The target is a YlxR domain-containing protein from Thermodesulfobacteriota: MPKKGHVPERTCIVCKRKMPKKDLLRFCIKENKIVLDKLQKEGGRGAYFCWGCLPKIKNLKVKRKLFHSLRIKNNEVEINYEEQ

The starting binder is an antibody Fv, numbered sequentially along each chain: VH: QVQLVESGGGVVRPGRSLRLSCAASGFISILSLMNWVRQAPGKGLEWVAYITKIGGTKYYRDSVKGRFTISRDDSKNTLYLQMNSLRTEDTAVYYCARQAFYYGSKSEARFAMTVWGLGTTVTVSS VL: DIVMTQSPLSLSVTPGEPASISCRSSQSSPNGDIVNYVDWYLQKPGHSPQLLIYLVSNRFSGVPDRFSGSGSGTEYTLKISRVEAEDVGVYYCMQSLGILITFGQGTKLEIK

The predicted pose of the binder on its target:
Amino acid sequence: MPKKGHVPERTCIVCKRKMPKKDLLRFCIKENKIVLDKLQKEGGRGAYFCWGCLPKIKNLKVKRKLFHSLRIKNNEVEINYEEQ
Amino acid sequence: QVQLVESGGGVVRPGRSLRLSCAASGFISILSLMNWVRQAPGKGLEWVAYITKIGGTKYYRDSVKGRFTISRDDSKNTLYLQMNSLRTEDTAVYYCARQAFYYGSKSEARFAMTVWGLGTTVTVSS
Amino acid sequence: DIVMTQSPLSLSVTPGEPASISCRSSQSSPNGDIVNYVDWYLQKPGHSPQLLIYLVSNRFSGVPDRFSGSGSGTEYTLKISRVEAEDVGVYYCMQSLGILITFGQGTKLEIK
């Protein structure tokens, strides 16, 4: 059981800063696409971005880190996130 | 275009409460932080709180923590600031500001307070 | 908390001359420029603040090219190459490097 007051932490895959999971944006694999896990309830591996690093998601080096973190072998996988 | 309009400011005595509203017109992306920023008379800008649209996580400056509560009502596209136990040092113009991720021209991303309201004035005095 | 310290706090400039405003953060950005989220805002007299520069050096839409931003680590600078009368107001740097957001104290720019 999680202790009262404990805040789970995760590491941003870009800046490597550790921070509360709730402050990070989680991406995961769903139906052969990388999708934003809005509720952080999807199963499987997740990759986390802090809000500050999110603008770098289209950067090629960042995409490679994302694919590695999600164990993706097919480099043609599409990244979906909600448009503004 | 997004527009923000604050309301609910007024003159109150110390120890009282006020609730500020910030009505948004237009779409607010889930990749947004909605902020309250205040400015005391003759002073600089001071960040107060934000709530993340996705996740609903709330953060506060230390001096208001436990007294102020940020919240939102997505069905009304409205941000709130409940201010309890008001002190004279809370006297300020209160702005709401949208900080949102999106791509700008030249493939550059933004994450900045691109939309500000006009402000609502809170005066706390004896 | 990350403290942003601006210098100078007040600046009086002859029209057509350059101006420079610096902002020092109490902490350096981890992992270099990837997390350098420093913005500059201008508040003209009687108005709400408006975005000038985001991500250290990027001009927001509609901002004249006489405005430029630079910096890294703990030092950030806003420059105005030729000050005009419409540039009067208070300039703020802002950081969102951590979870919390902080503004500098502001720099009031006036015309001589």
């Amino acid at each position: 059981m999680p202790k009262k007051g404990h805040v789970p932490e995760r590491t941003c895959i870009v800046c490597k800063r550790k921070m509360p999971k709730k402050d990070l944006l989680r991406f995961c694999i769903k139906e052969n696409k990388i999708v934003l896990d809005k509720l952080q309830k999807e199963g499987g591996r997740g990759a986390y971005f802090c809000w500050g690093c999110l603008p770098k998601i289209k950067n090629l080096k960042v995409k490679r880190k994302l694919f590695h973190s999600l164990r993706i072998k097919n480099n043609e996988v599409e990244i979906n996130y909600e448009e503004q | 275009q997004v527009q923000l309009v604050e309301s609910g400011g007024g003159v109150v005595r110390p120890g009282r409460s006020l609730r500020l509203s910030c009505a948004a017109s237009g779409f607010i992306s889930i990749l947004s932080l909605m902020n309250w920023v205040r400015q005391a008379p003759g002073k600089g800008l001071e960040w107060v709180a934000y709530i993340t649209k996705i996740g609903g996580t709330k953060y506060y400056r230390d001096s208001v923590k436990g007294r102020f509560t940020i919240s939102r009502d997505d069905s009304k596209n409205t941000l709130y600031l409940q201010m309890n136990s008001l002190r004279t040092e809370d006297t300020a113009v209160y702005y709401c500001a949208r900080q949102a991720f999106y791509y700008g021209s030249k493939s550059e991303a933004r994450f900045a307070m691109t939309v500000w309201g006009l402000g609502t004035t809170v005066t706390v005095s004896s | 908390d990350i403290v942003m310290t601006q210098s100078p706090l007040s600046l009086s400039v002859t029209p057509g001359e350059p101006a420079s405003i610096s902002c020092r953060s109490s902490q350096s950005s981890p992992n270099g420029d990837i997390v350098n989220y420093v913005d500059w805002y201008l508040q003209k007299p009687g108005h709400s603040p408006q975005l000038l520069i985001y991500l250290v050096s990027n001009r927001f839409s509609g901002v004249p090219d006489r405005f430029s931003g630079s910096g890294s680590g703990t030092e950030y600078t806003l420059k105005i190459s030729r000050v005009e009368a419409e540039d009067v107001g208070v300039y703020y740097c802002m950081q969102s490097l951590g979870i919390l957001i902080t503004f500098g104290q502001g720099t009031k720019l006036e015309i001589k």

The site combines a hydrophobic patch with many lysines. Heavy-chain Leu31, Leu33, Thr52, Ile54 and Phe111 gather around target Trp51, while heavy-chain Phe101 lies against target Leu54, Pro55 and Tyr81. Light-chain Tyr37 hydrogen-bonds to the backbone of target Gly52.

All structures and binding outcomes here are computational estimates, and none has been measured. Each mutant is made from, and compared with, the working design, meaning the best so far.

## Mutant 1

Heavy-chain F27H and I54E are expected to reduce affinity sharply. In the working design, Phe27 touches target Gln84, and Ile54 rests on target Leu25 and Trp51. A charge beside those hydrophobic residues is plausibly costly, but the mutant cannot be placed reliably, and neither change is tested alone.

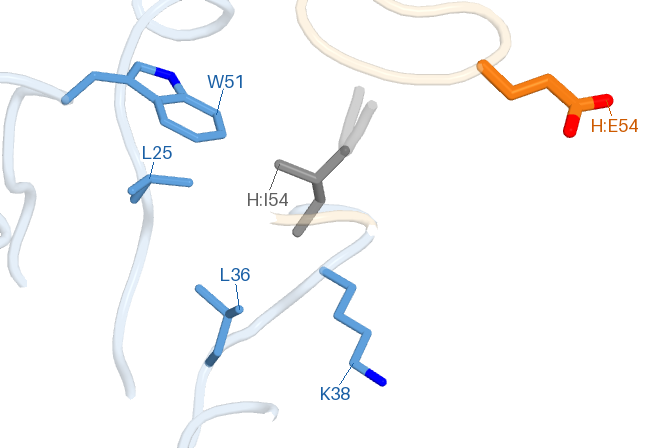
Heavy-chain I54E, laid onto the earlier pose near target Leu25 and Trp51, with the old side chain gray, the new one orange and target residues blue. These views use one predicted model apiece and draw its polar contacts as dashes; the description keeps to bonds found in a majority of the models.

## Mutant 2

For heavy-chain L31Q and Y102Q with light-chain G98E, the predicted effect is strongly negative. Leu31, in CDR-H1, normally nestles among target Leu25, Leu36, Trp51 and Leu54, whereas Tyr102 meets target Gln84 and Gly98 grazes target Arg17. A polar amide in the leucine's place is the likeliest problem, though no dependable structure confirms it.

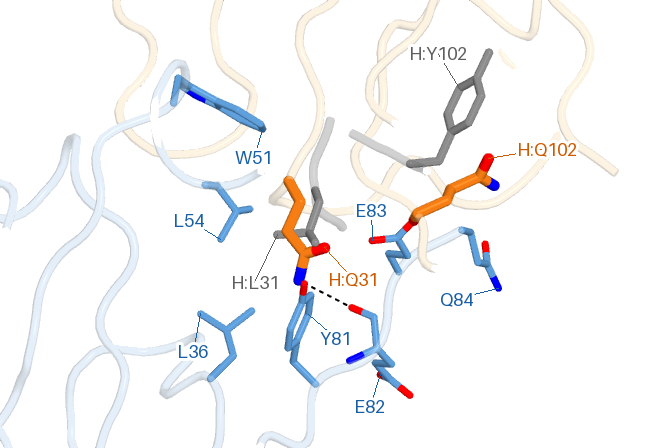
Heavy-chain L31Q and Y102Q, with target Leu36, Trp51, Leu54 and Gln84.

## Mutant 3

Light-chain L97Y makes the antibody less likely to bind, by the model. This CDR-L3 leucine only brushes target Arg17, and the tyrosine's placement is uncertain, so the contacts do not explain the loss.

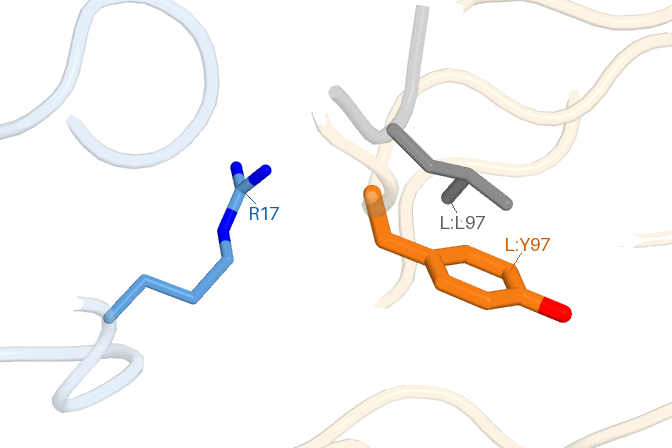
Light-chain L97Y beside target Arg17.

## Mutant 4

Heavy-chain A100E and Y102W, both in CDR-H3, are expected to reduce affinity. Ala100 has no stable target contact, and Tyr102 leans on target Gln84. Added charge or bulk may disturb the loop, but the mutant's binding geometry is unresolved.

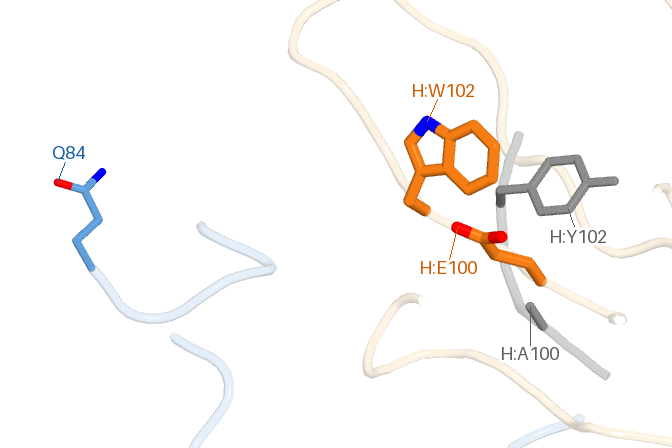
Heavy-chain Y102W and A100E, with target Gln84.

## Mutant 5

Heavy-chain Y59D with light-chain G98Q leaves predicted affinity about the same. Position 59 gives up a faint contact with target Asp23, and Gln98 skims target Arg17 as glycine did. Heavy-chain Leu31 also reaches target Tyr81. Both changed positions seem peripheral here, and neither change is kept.

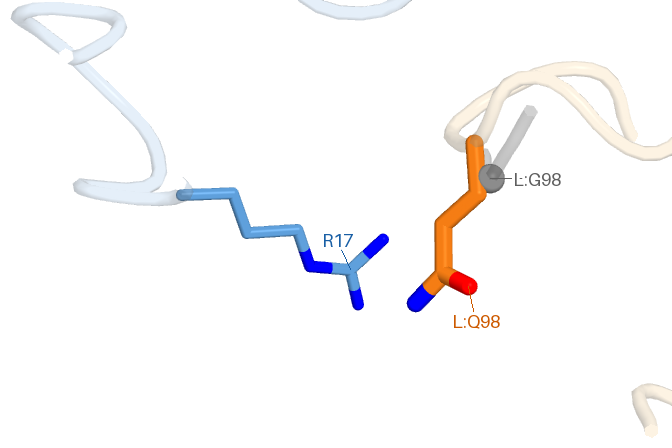
Light-chain G98Q near target Arg17, with the old binder laid onto the new pose.

## Mutant 6

Heavy-chain G55R is expected to enhance affinity greatly. The CDR-H2 glycine makes no lasting contact, but arginine hydrogen-bonds to the backbone of target Lys22, Leu24 and Lys38 and lies against Gln40. The light chain also gains contacts with target Cys53, Pro55 and Arg17.

A positive charge may seem odd among lysines. However, arginine's long side chain ends in several hydrogen-bond donors suited to backbone carbonyls, which probably lets it anchor the loop. This becomes the working design.

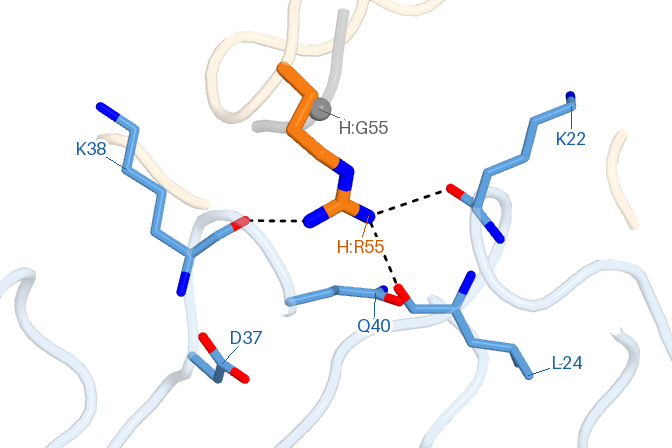
Heavy-chain G55R among target Lys22, Leu24, Lys38 and Gln40.

## Mutant 7

The predicted effect of heavy-chain F101W is negative. Tryptophan retains phenylalanine's contacts with target Leu54, Pro55 and Tyr81 and adds Ile57. The contacts alone do not account for the decline; perhaps the larger ring fits less comfortably.

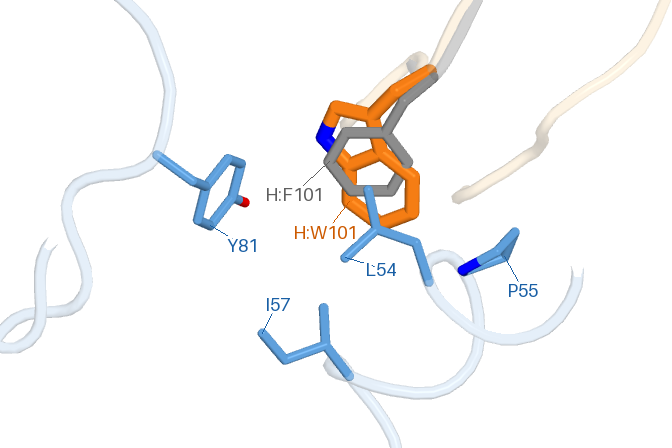
Heavy-chain F101W with target Leu54, Pro55, Ile57 and Tyr81.

## Mutant 8

With heavy-chain L31F, S107A and F111I, the model finds binding much less likely. Leu31 and Phe111 both flank target Trp51 beforehand, while Ser107 scarcely reaches target Lys58. A ring at position 31 could crowd the hydrophobic patch, but with no trustworthy pose and three changes at once, the cause remains open.

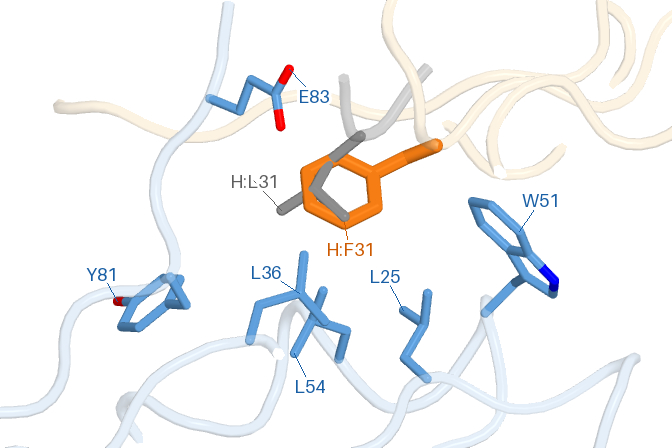
Heavy-chain L31F amid target Leu25, Leu36, Trp51 and Leu54.

## Mutant 9

Heavy-chain Y103D and F111L together are expected to enhance affinity. Asp103 keeps the tyrosine's contact with target Tyr81 and adds a salt bridge to target Lys58. Leu111 covers target Trp51 and Pro55, as phenylalanine did. Elsewhere, heavy-chain Ile54 picks up target Leu25, and heavy-chain Phe101 trades target Pro55 for Ile57. The charge pair is a plausible contributor, though it is not isolated. Both changes carry forward.

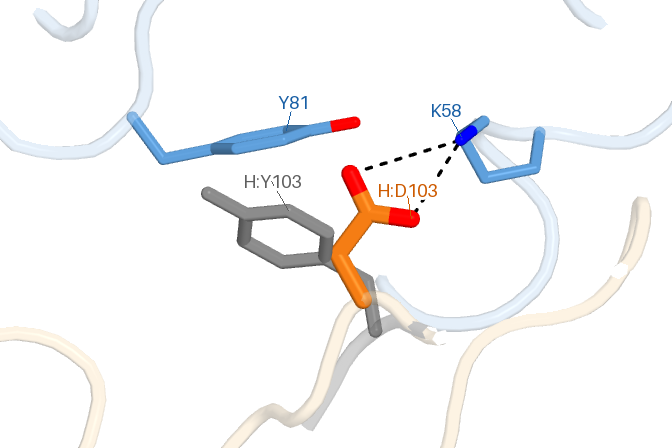
Heavy-chain Y103D beside target Lys58 and Tyr81.

## Mutant 10

Heavy-chain A109I has a negative predicted effect. Alanine touches target Pro55, and isoleucine extends to target Lys58 too. Meanwhile, heavy-chain Asp103 loses its salt bridge to that lysine and its contact with target Tyr81. New contacts elsewhere apparently fail to compensate.

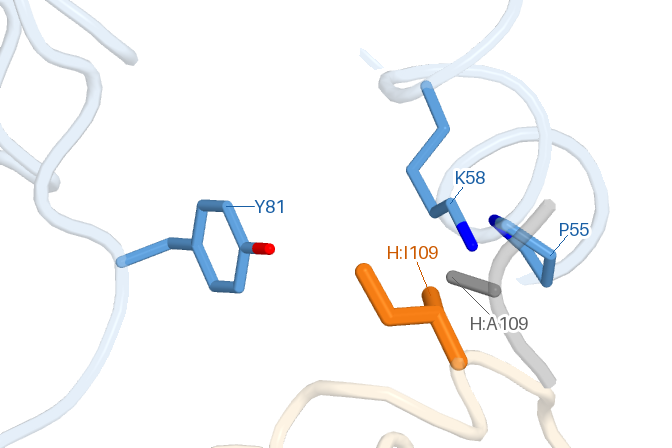
Heavy-chain A109I with target Pro55, Lys58 and Tyr81.

## Mutant 11

Heavy-chain A109L is also expected to reduce affinity. Leucine likewise spans target Pro55 and Lys58, and the salt bridge from heavy-chain Asp103 again disappears. The repetition suggests that a larger side chain here competes with the aspartate for the same lysine. Alanine stays.

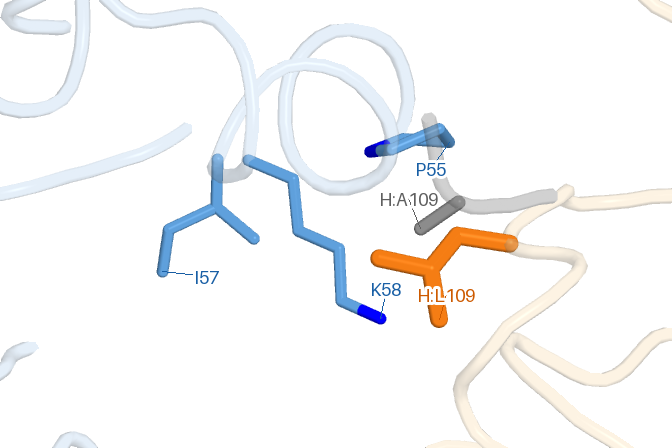
Heavy-chain A109L with target Pro55, Ile57 and Lys58.

## Mutant 12

Heavy-chain T57E and D103Y with light-chain S96F make binding more likely, by the model. Thr57 hardly reaches target Lys22, but the longer, negatively charged glutamate forms a salt bridge with it. Phe96 replaces serine's glancing contact at target Gly52 with packing against Trp51. The restored Tyr103 gives up aspartate's salt bridge and lies along target Ile57, Lys58 and Tyr81.

Some packing is lost, including heavy-chain Leu31 against target Leu54. The new charge pair and aromatic contacts probably outweigh the losses, although no single change can be credited. All three enter the working design.

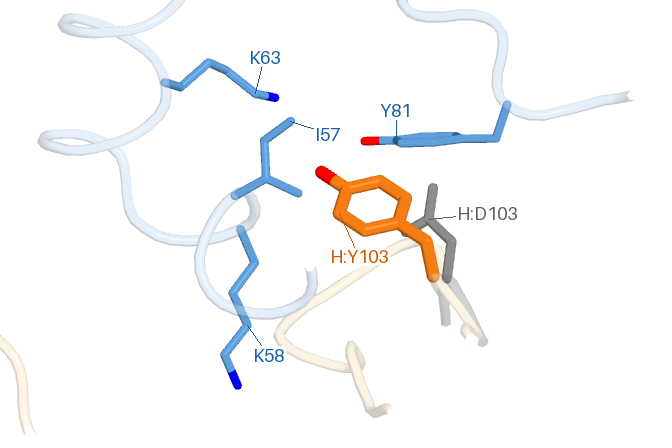
Heavy-chain D103Y with target Ile57, Lys58, Lys63 and Tyr81.

## Mutant 13

The predicted effect of heavy-chain S107E is neutral. Serine just brushes target Lys58, while glutamate lies against Lys58, Asn59 and Leu60 without forming a salt bridge. Any benefit may be offset as light-chain Leu55 leaves target Pro55 and Lys56, and heavy-chain Glu57 approaches the like-charged target Asp23. Serine is retained.

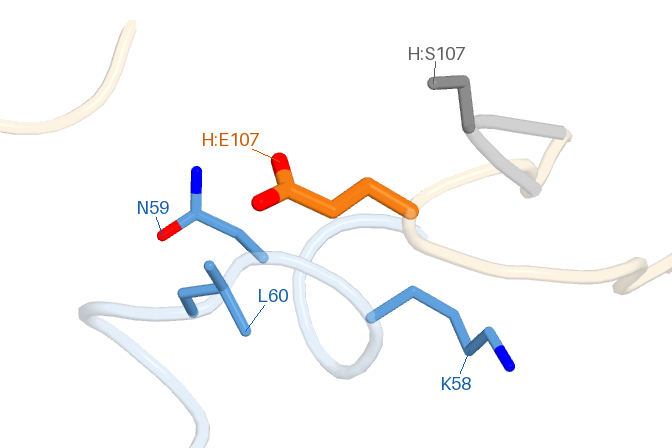
Heavy-chain S107E near target Lys58, Asn59 and Leu60.

## Mutant 14

Heavy-chain A109F leaves expected affinity essentially unchanged. Alanine now touches target Pro55 and Lys58. Phenylalanine adds target Ile57, while heavy-chain Tyr103 loses contact with Lys58. Bulk may be tolerated this time because position 103 no longer has a salt bridge to lose. The change is not kept.

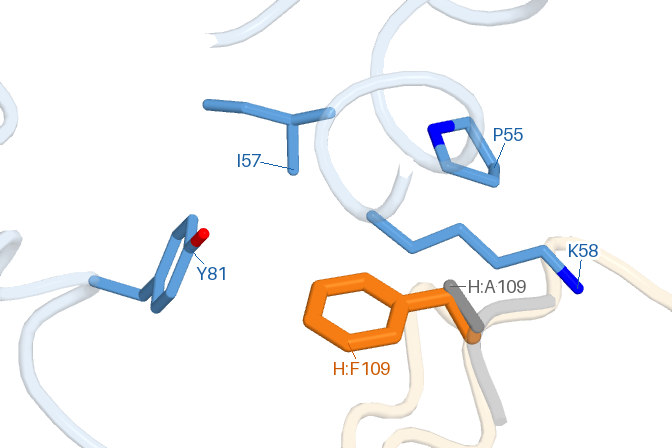
Heavy-chain A109F with target Pro55, Ile57, Lys58 and Tyr81.

## Mutant 15

Combining heavy-chain I54W and R110K with light-chain P30T is expected to reduce affinity. Ile54 now sits against target Leu36 and Lys38. Tryptophan adds target Leu25 and Trp51 and a backbone hydrogen bond to Lys38, but heavy-chain Leu31 loses Leu25. Thr30 exchanges proline's packing on target Cys15 and Arg17 for a hydrogen bond to the Cys15 backbone, and position 110 remains marginal. Crowding or the loss of proline's rigidity could be responsible.

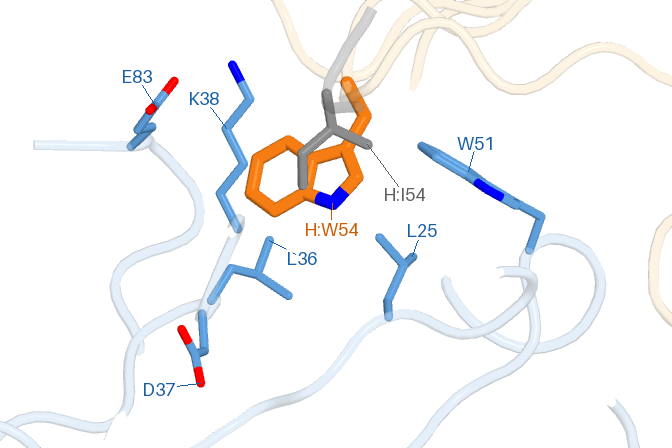
Heavy-chain I54W among target Leu25, Leu36, Lys38 and Trp51.

## Mutant 16

Heavy-chain R55G and F101L make the antibody less likely to bind, by the model. Glycine forfeits arginine's hydrogen bonds to the target backbone, and Leu101 holds target Leu54 and Pro55 but no longer reaches Tyr81. Mutant 6 suggests that the missing arginine matters, though the leucine's share is unknown.

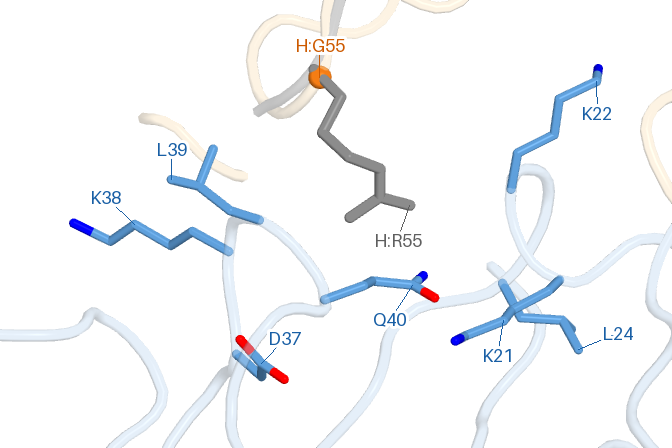
Heavy-chain R55G with target Lys22, Leu24, Lys38, Leu39 and Gln40.

## What this target wants

The best design overall is mutant 12: VH: QVQLVESGGGVVRPGRSLRLSCAASGFISILSLMNWVRQAPGKGLEWVAYITKIRGEKYYRDSVKGRFTISRDDSKNTLYLQMNSLRTEDTAVYYCARQAFYYGSKSEARLAMTVWGLGTTVTVSS VL: DIVMTQSPLSLSVTPGEPASISCRSSQSSPNGDIVNYVDWYLQKPGHSPQLLIYLVSNRFSGVPDRFSGSGSGTEYTLKISRVEAEDVGVYYCMQFLGILITFGQGTKLEIK

It differs from the start by heavy-chain G55R, T57E and F111L and light-chain S96F. Its interface is confidently modelled, and its predicted binding is far better.

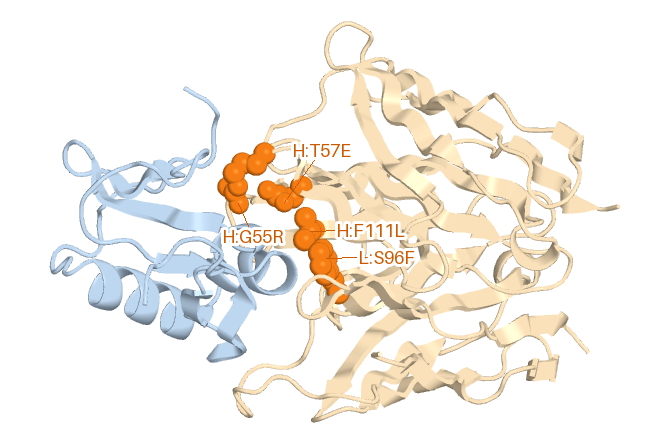
The final complex, with the target pale blue, the binder pale orange and side chains that differ from the start as orange spheres.

The predictions favor a hydrophobic collar around target Trp51, built from heavy-chain Leu31, Leu33 and Leu111 and light-chain Phe96. Alongside, they favor a medium aliphatic side chain at heavy-chain 54 and phenylalanine at heavy-chain 101. The clearest single gain is arginine at heavy-chain 55, bonding to the target backbone. Acidic residues that pair with target lysines, such as heavy-chain Glu57 with Lys22, appear in favorable combinations, and heavy-chain 103 can meet target Lys58 as either aspartate or tyrosine.

The predictions argue against tryptophan at heavy-chain 101, tyrosine at light-chain 97, and enlarging heavy-chain Ala109 when Asp103 is present. Polar or bulky replacements at heavy-chain 31 and 54 also look risky, though they appear only alongside other changes. On this surface, extra contacts alone do not ensure better predicted binding.